# Recognizing a PqqD family chaperone with a nanobody

An aspartate at the end of a β-strand is the most distinctive residue of this site on the PqqD family peptide modification chaperone from Paraliobacillus. It offers a binder both a charged side chain and backbone hydrogen bonds, next to a helical face of mixed greasy and polar residues.

Target sequence: MINSQLTNQQMYIQSKDNVIHSNEQKQMVVNMDNGTCYDLGEIGQVIWEVLSMAATIDQIVTILTTEFEVTNEECRSIVEQFITELLATGLIETDQESR

Starting nanobody: QVQLVESGGGLVQAGDSLRLSCAASGRTSSIKAMAWFRQAPGKEREFVAAIRWEGGSTYYADSVRGRFTISKDNAKNTVNLRMNSLKSEDTAIYYCAASSSLIIIGLLDEDQFDYWGQGTQVTVSS

The two are predicted to dock like this:
Amino acid sequence: MINSQLTNQQMYIQSKDNVIHSNEQKQMVVNMDNGTCYDLGEIGQVIWEVLSMAATIDQIVTILTTEFEVTNEECRSIVEQFITELLATGLIETDQESR
Amino acid sequence: QVQLVESGGGLVQAGDSLRLSCAASGRTSSIKAMAWFRQAPGKEREFVAAIRWEGGSTYYADSVRGRFTISKDNAKNTVNLRMNSLKSEDTAIYYCAASSSLIIIGLLDEDQFDYWGQGTQVTVSS
Repeated sequence: MINSQLTNQQMYIQSKDNVIHSNEQKQMVVNMDNGTCYDLGEIGQVIWEVLSMAATIDQIVTILTTEFEVTNEECRSIVEQFITELLATGLIETDQESR
Repeated sequence: QVQLVESGGGLVQAGDSLRLSCAASGRTSSIKAMAWFRQAPGKEREFVAAIRWEGGSTYYADSVRGRFTISKDNAKNTVNLRMNSLKSEDTAIYYCAASSSLIIIGLLDEDQFDYWGQGTQVTVSS
């Protein structure tokens, strides 16, 4: 199944505009514009930290399968869902600049 | 499509314990979190407790923290709520809820939950 919003070549990164990261809250990120708290869970926190720099889904999956006992297929499904949800909340964005 | 069926409600005396169960069926692989909400007569439905399916992190309303315990059984796709030291103010219809979202937003309000059971009555007499 291919999500039209997600590709293996696409890089994703934490949003630059208004996001203030607070990793001290053990799996929480706060949107400082409206005060909304997002609880990402244990796996989501690792994905968030990886996306402090631009990364592809393949790169994220590689890191996660090294740190957790999951199959590549299960891991990819979880990562794709996290990326989709993080994009929808505006906490991350695509890192694709073509000039 | 997920179906949720609660069980375990009933009439008990203050100070007693009671255990609620919620069984999920259907497309259960889509469930990422399960929760209990409750609604007392004349009041709005309120959050009680939640548990993440992956990792098992738990969340509790302040009014029940230390008295209620949420747990899950992955093999049976069930979530349980053990309620200790019950008080009359715990009298309510208790609803099981499930979410397909991996990210929990804000105060765990009911808008985050996609599937709901029909509820089970818990009545605590003084």

All structures and binding outcomes here were computed, and none was measured in the laboratory. Residues are numbered sequentially along each chain, without an antibody numbering scheme.

In the starting model, that aspartate, D39, was held by the binder's R52 and Y59 in CDR2 and by I104 in CDR3. The rest of the contacting CDR3 stretch spanned the target's strand at C37 and Y38 and its helical face around Q81 and E85. This design served as the first lead, and each variant was built on the current lead.

## S101E/L102F

With S101E/L102F, the binder was predicted to grip the target far worse, and no reliable pose emerged. In CDR3, S101 had only grazed the target's Q81 and E85, while L102 had rested against Q81 and F82. A glutamate beside E85 could be repelled, but its effect could not be separated from that of the larger ring at 102.

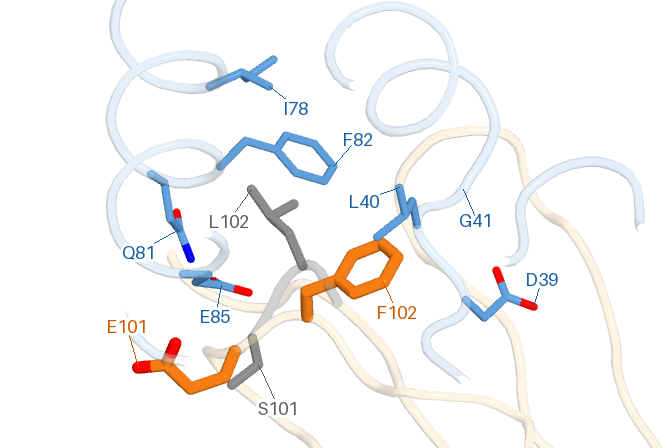
S101E/L102F overlaid on the lead's pose near target Q81, F82 and E85, with old side chains gray, new ones orange and target residues blue. Only one of the repeated predictions is pictured each time, with dashes for its possible hydrogen bonds; a bond that most other predictions lack is treated as absent in the text.

## S57T/S101A

The binder bearing S57T/S101A was predicted to engage the target far less tightly than the current lead, with no dependable placement. S57 in CDR2 had made no lasting contact, and S101 very little. The contacts did not explain so large a loss from such modest changes.

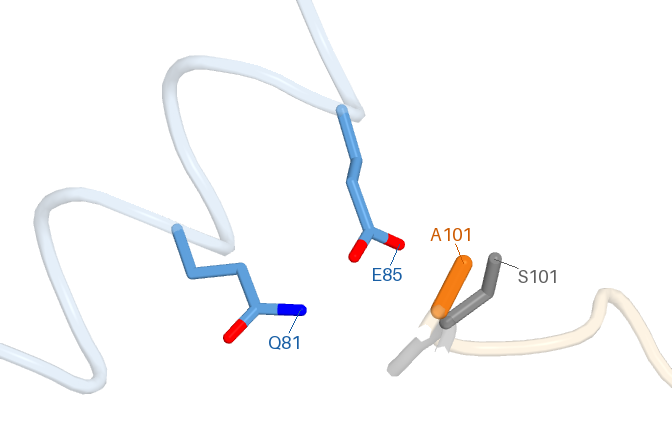
S101A overlaid on the lead's pose beside target Q81 and E85.

## A33T/L102F/L108G

A33T/L102F/L108G amounted to a large upgrade in predicted binding and became the current lead. The binder's F102 kept the leucine's contacts with Q81 and F82 and its backbone hydrogen bond to E85, and also reached the target's I78. The broader ring plausibly covered more of the helical face.

Meanwhile, the binder's I103 lost touch with F82, and G106 lost its backbone bond to C37. Positions 33 in CDR1 and 108 in CDR3 made no steady contact before or after, but they might have affected loop shape, so F102 could not take sole credit.

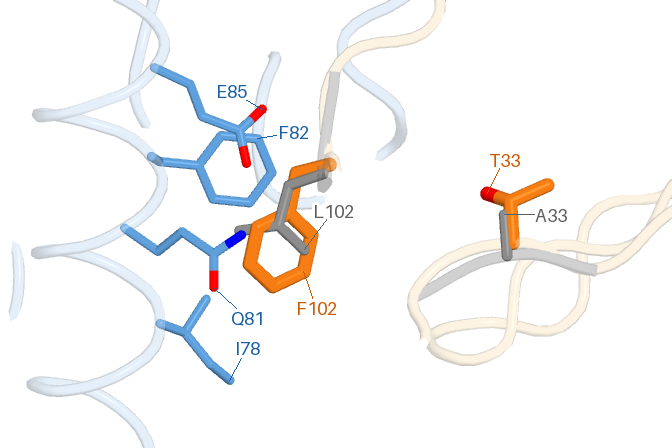
L102F and A33T, shown with target I78, Q81, F82 and E85.

## S100D/S101R/I105G

With S100D/S101R/I105G, the modelled grip was far worse and the pose uncertain. In the lead's CDR3, S100 had made a backbone hydrogen bond to the target's Q81, and I105 had leaned on Y38. Glycine removed the side chain that covered that ring, while two new charges arrived near the helical face. Any of these could have contributed.

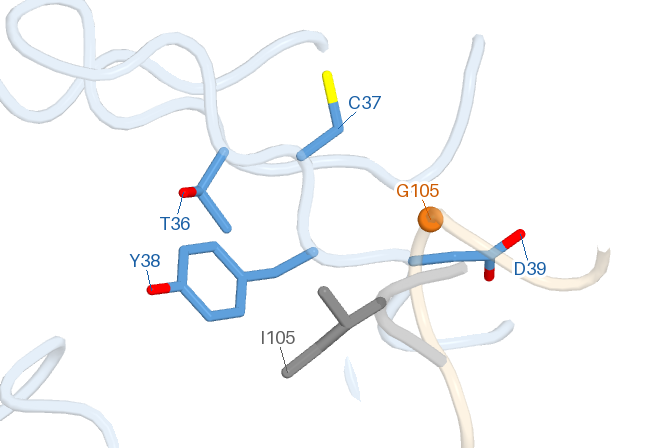
I105G overlaid on the lead's pose by target T36 through D39.

## S100L/Q112N

The binder bearing S100L/Q112N was expected to engage less tightly than the current lead. L100 kept the backbone bond to the target's Q81 but added nothing, and CDR3 position 112 stayed out of steady contact. The binder's G106 regained its bond to C37, while I104 no longer packed against D39. This exchange suggested a shift along the strand that did not pay off.

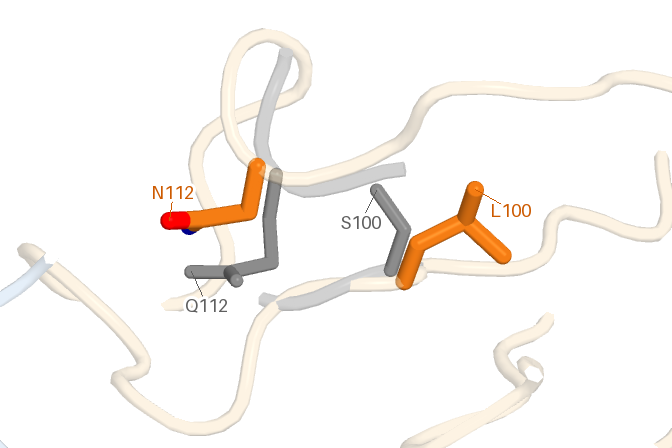
S100L and Q112N, with no target residue close enough to be drawn.

## E54Q/Y59G/S100D

E54Q/Y59G/S100D counted as a large downgrade in predicted binding and left no credible pose. The binder's Y59 had both pressed against the target's D39 and hydrogen-bonded to it, and glycine offered neither ring nor hydroxyl. That was a likely cost, though aspartate at 100 also brought charge toward an acidic surface. E54 in CDR2 had had no steady contact to lose.

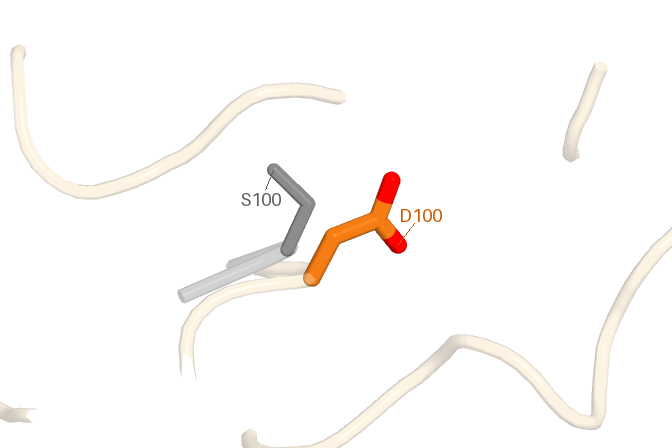
S100D, with no target residue near enough to appear.

## S101T/F102E

With S101T/F102E, the binder was computed to hold the target far worse and could not be placed reliably. Its F102 had covered the target's I78, Q81 and F82. Glutamate would put a charge on this largely greasy patch, close to E85, a plausible mismatch. Branching at 101 may have added to the loss.

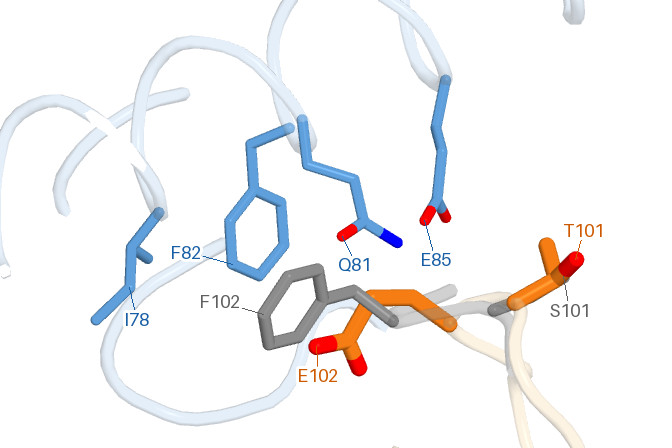
F102E and S101T overlaid on the lead's pose at target I78, Q81, F82 and E85.

## F102L/I104G

The binder bearing F102L/I104G was predicted to engage far less tightly than the current lead, and its position was unresolved. Leucine at 102 had supported a pose in the starting design, although without reaching the target's I78. Suspicion therefore also fell on G104, which removed packing against D39 and may have loosened the backbone that paired with it.

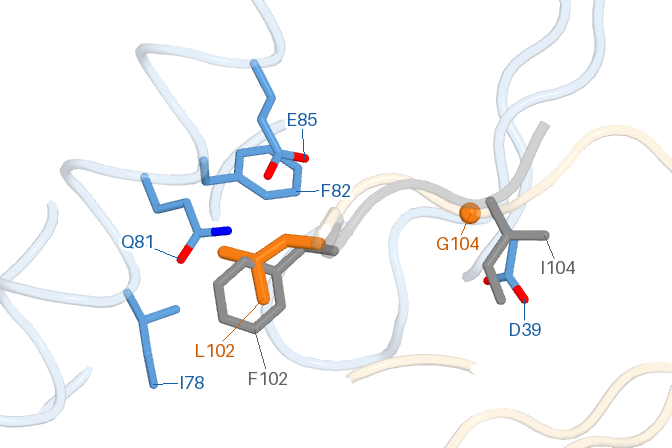
F102L and I104G, shown with target D39, I78, Q81, F82 and E85.

## Y59R/S101G/F102Y

Y59R/S101G/F102Y represented a steep downgrade in modelled binding, with no trustworthy pose. Arginine at 59 could in principle pair with the target's D39, but it replaced the tyrosine ring and added positive charge near the binder's own R52. Tyrosine at 102 brought a hydroxyl toward the greasy patch, and glycine made CDR3 more flexible. The causes remained entangled.

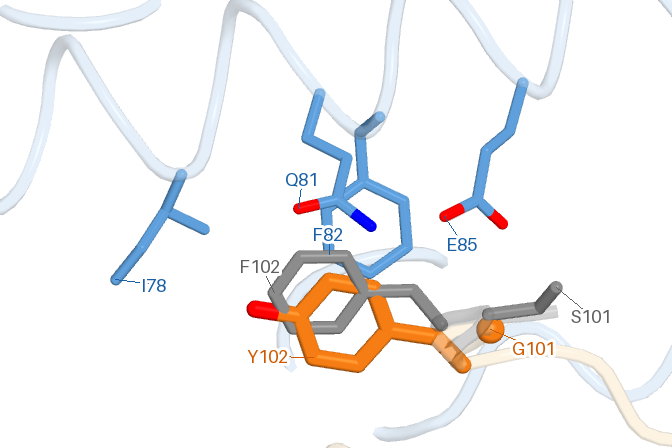
F102Y and S101G overlaid on the lead's pose near target I78, Q81, F82 and E85.

## E54Y/I105V

With E54Y/I105V, the binder was predicted to grip the target better, and this variant became the current lead. E54 had made no steady contact, whereas Y54 settled against the target's I78, joining F102 there. The smaller V105 still rested on Y38. Trading a carboxylate for a ring beside an isoleucine was the more evident explanation, although neither change was tried alone.

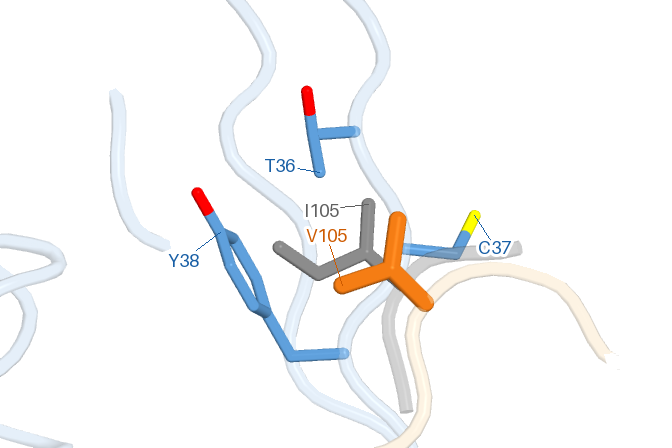
I105V beside target T36, C37 and Y38.

## Y54W/S101G/V105Y

The binder bearing Y54W/S101G/V105Y was expected to engage far less tightly than the current lead and yielded no convincing pose. Larger rings replaced both Y54, which had touched the target's I78, and V105, which had touched Y38. Crowding was possible, as was a loss of loop shape from glycine at 101.

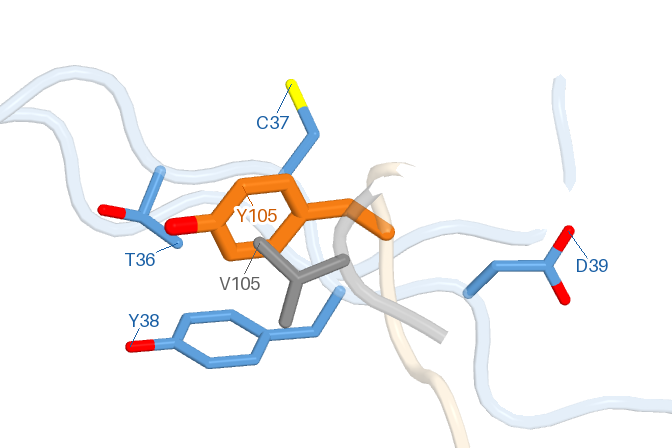
V105Y overlaid on the lead's pose along target T36 through D39.

## R52K/V105L

R52K/V105L came out as a large downgrade in predicted binding, without a settled pose. The binder's R52 had formed a salt bridge with D39, hydrogen-bonded to its backbone and lain against G41. Lysine kept the charge but lacked the flat guanidinium group that can serve several partners at once. Leucine also altered the shape presented to Y38, so lysine was not necessarily the only cause.

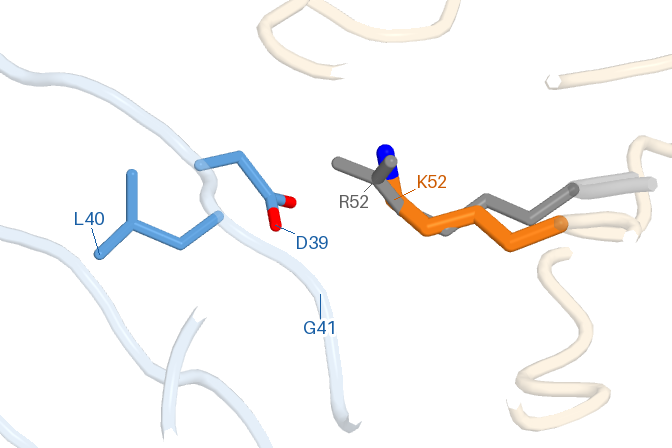
R52K beside target D39, L40 and G41.

## K32Q/S100N/V105I

With K32Q/S100N/V105I, the computed grip was worse, despite new contacts. In CDR1, K32 had scarcely reached the target's Q81, whereas Q32 lay against it and formed a hydrogen bond. N100 kept the backbone bond to Q81, and I105 still met Y38. These contacts did not account for the decline, though losing a positive charge near an acidic target may have mattered.

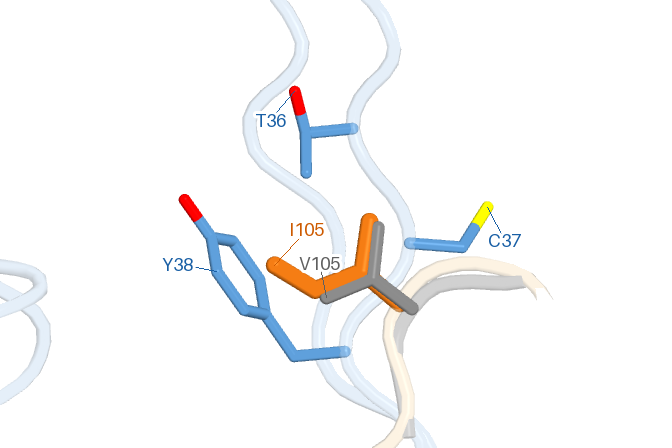
V105I next to target T36, C37 and Y38.

## R52M/S101T

The binder bearing R52M/S101T was predicted to engage far less tightly than the current lead, and no firm pose was found. Methionine preserved much of arginine's length but could replace neither the salt bridge nor the hydrogen bond to the target's D39. The accompanying change at 101 again prevented a clean attribution.

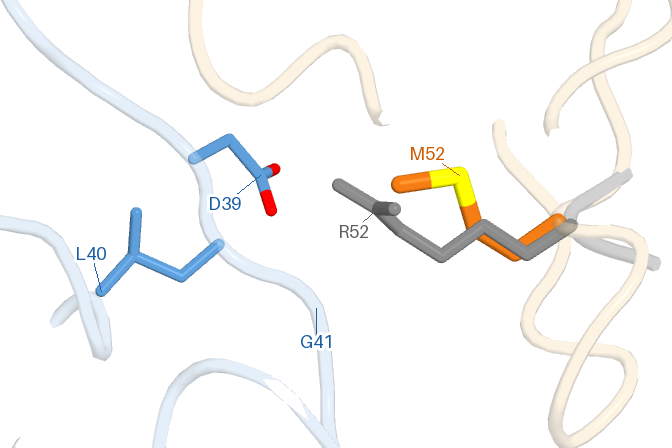
R52M overlaid on the lead's pose at target D39, L40 and G41.

## R52N/S101N

R52N/S101N was likewise a large downgrade in predicted binding, with the pose left in doubt. Asparagine can donate hydrogen bonds, but at 52 it was uncharged and probably too short to reproduce arginine's hold on the target's D39. The second asparagine replaced the small serine near Q81 and E85 and may have shared the blame.

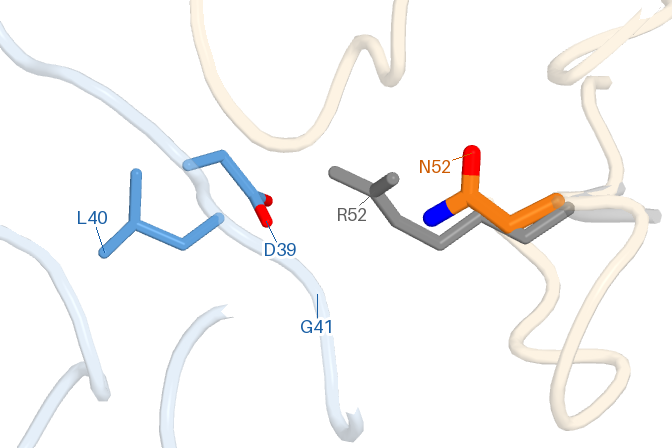
R52N overlaid on the lead's pose by target D39, L40 and G41.

## Y54W/S100Q/I103Y

With Y54W/S100Q/I103Y, the binder was modelled to grip far worse, although it still adopted a pose. W54 kept the contact with the target's I78 and added I43 and V70. However, Q100 lost the backbone bond to Q81 and only brushed E85.

The binder's I103 had nestled among Y38, L40, E85 and L86. Y103 kept Y38 and E85 and reached T89, but gave up L40, L86 and the backbone bond to E85. Nearby, V105 picked up T36 and I104 stopped packing against D39. The tyrosine seemed too large for the space between strand and helix, and may have displaced the loop.

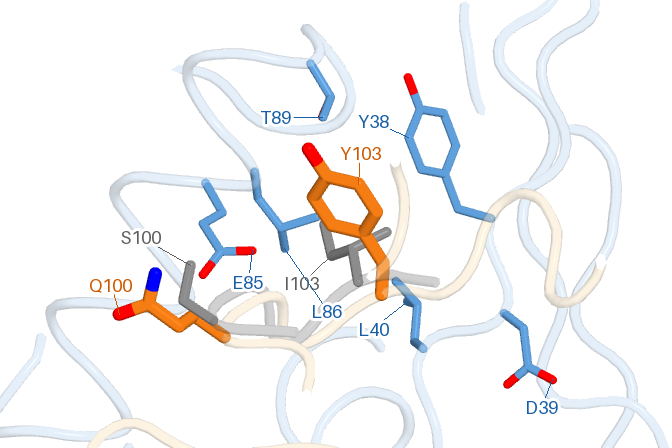
I103Y and S100Q among target Y38, D39, L40, E85, L86 and T89.

## S57G/Y59W/I104Q

The binder bearing S57G/Y59W/I104Q was expected to engage far less tightly than the current lead and had no reliable pose. In this lead, S57 hydrogen-bonded to the target's E42, and glycine removed its hydroxyl. Tryptophan at 59 lacked the tyrosine hydroxyl suited to D39, and glutamine replaced the branched, greasy I104 against the same aspartate. All three changes thus disturbed existing contacts.

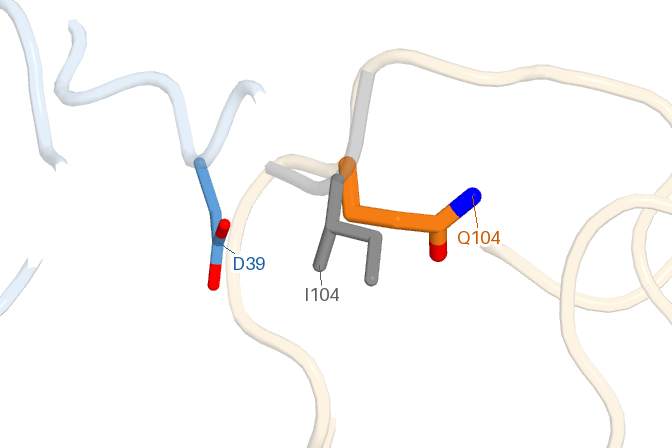
I104Q beside target D39.

## What the target favors

The best design overall carried A33T/E54Y/L102F/I105V/L108G. It was predicted to bind far better than the starting nanobody, with a confidently modelled interface.

Final sequence: QVQLVESGGGLVQAGDSLRLSCAASGRTSSIKTMAWFRQAPGKEREFVAAIRWYGGSTYYADSVRGRFTISKDNAKNTVNLRMNSLKSEDTAIYYCAASSSFIIVGLGDEDQFDYWGQGTQVTVSS

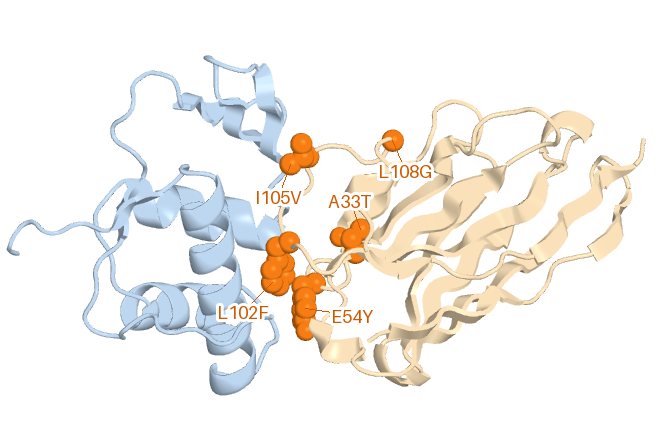
The final complex, with the target pale blue, the binder pale orange and side chains that differ from the start as orange spheres.

The predictions favored surrounding the target's D39 with an arginine at binder position 52, a tyrosine at 59 and an isoleucine at 104 whose backbone paired with it. S57 added a hydrogen bond to nearby E42. On the helical face, they favored aromatic rings, with F102 over I78, Q81 and F82, and Y54 against I78. Between strand and helix they favored compact, branched side chains, with I103 reaching L40 and L86, and valine or isoleucine at 105 on Y38.

Serine was preferred at 100 and 101, within a stretch whose backbone bonded to Q81 and E85. Every variant that replaced S101 lost its pose despite that residue's slight contact, hinting at a role in loop shape. Because changes always came in groups, these preferences remain inferences. On that footing, the predictions argued against acidic side chains at 100 to 102, bulky rings at 103 or 105, glycine at contact positions, and replacing any of the residues that held D39.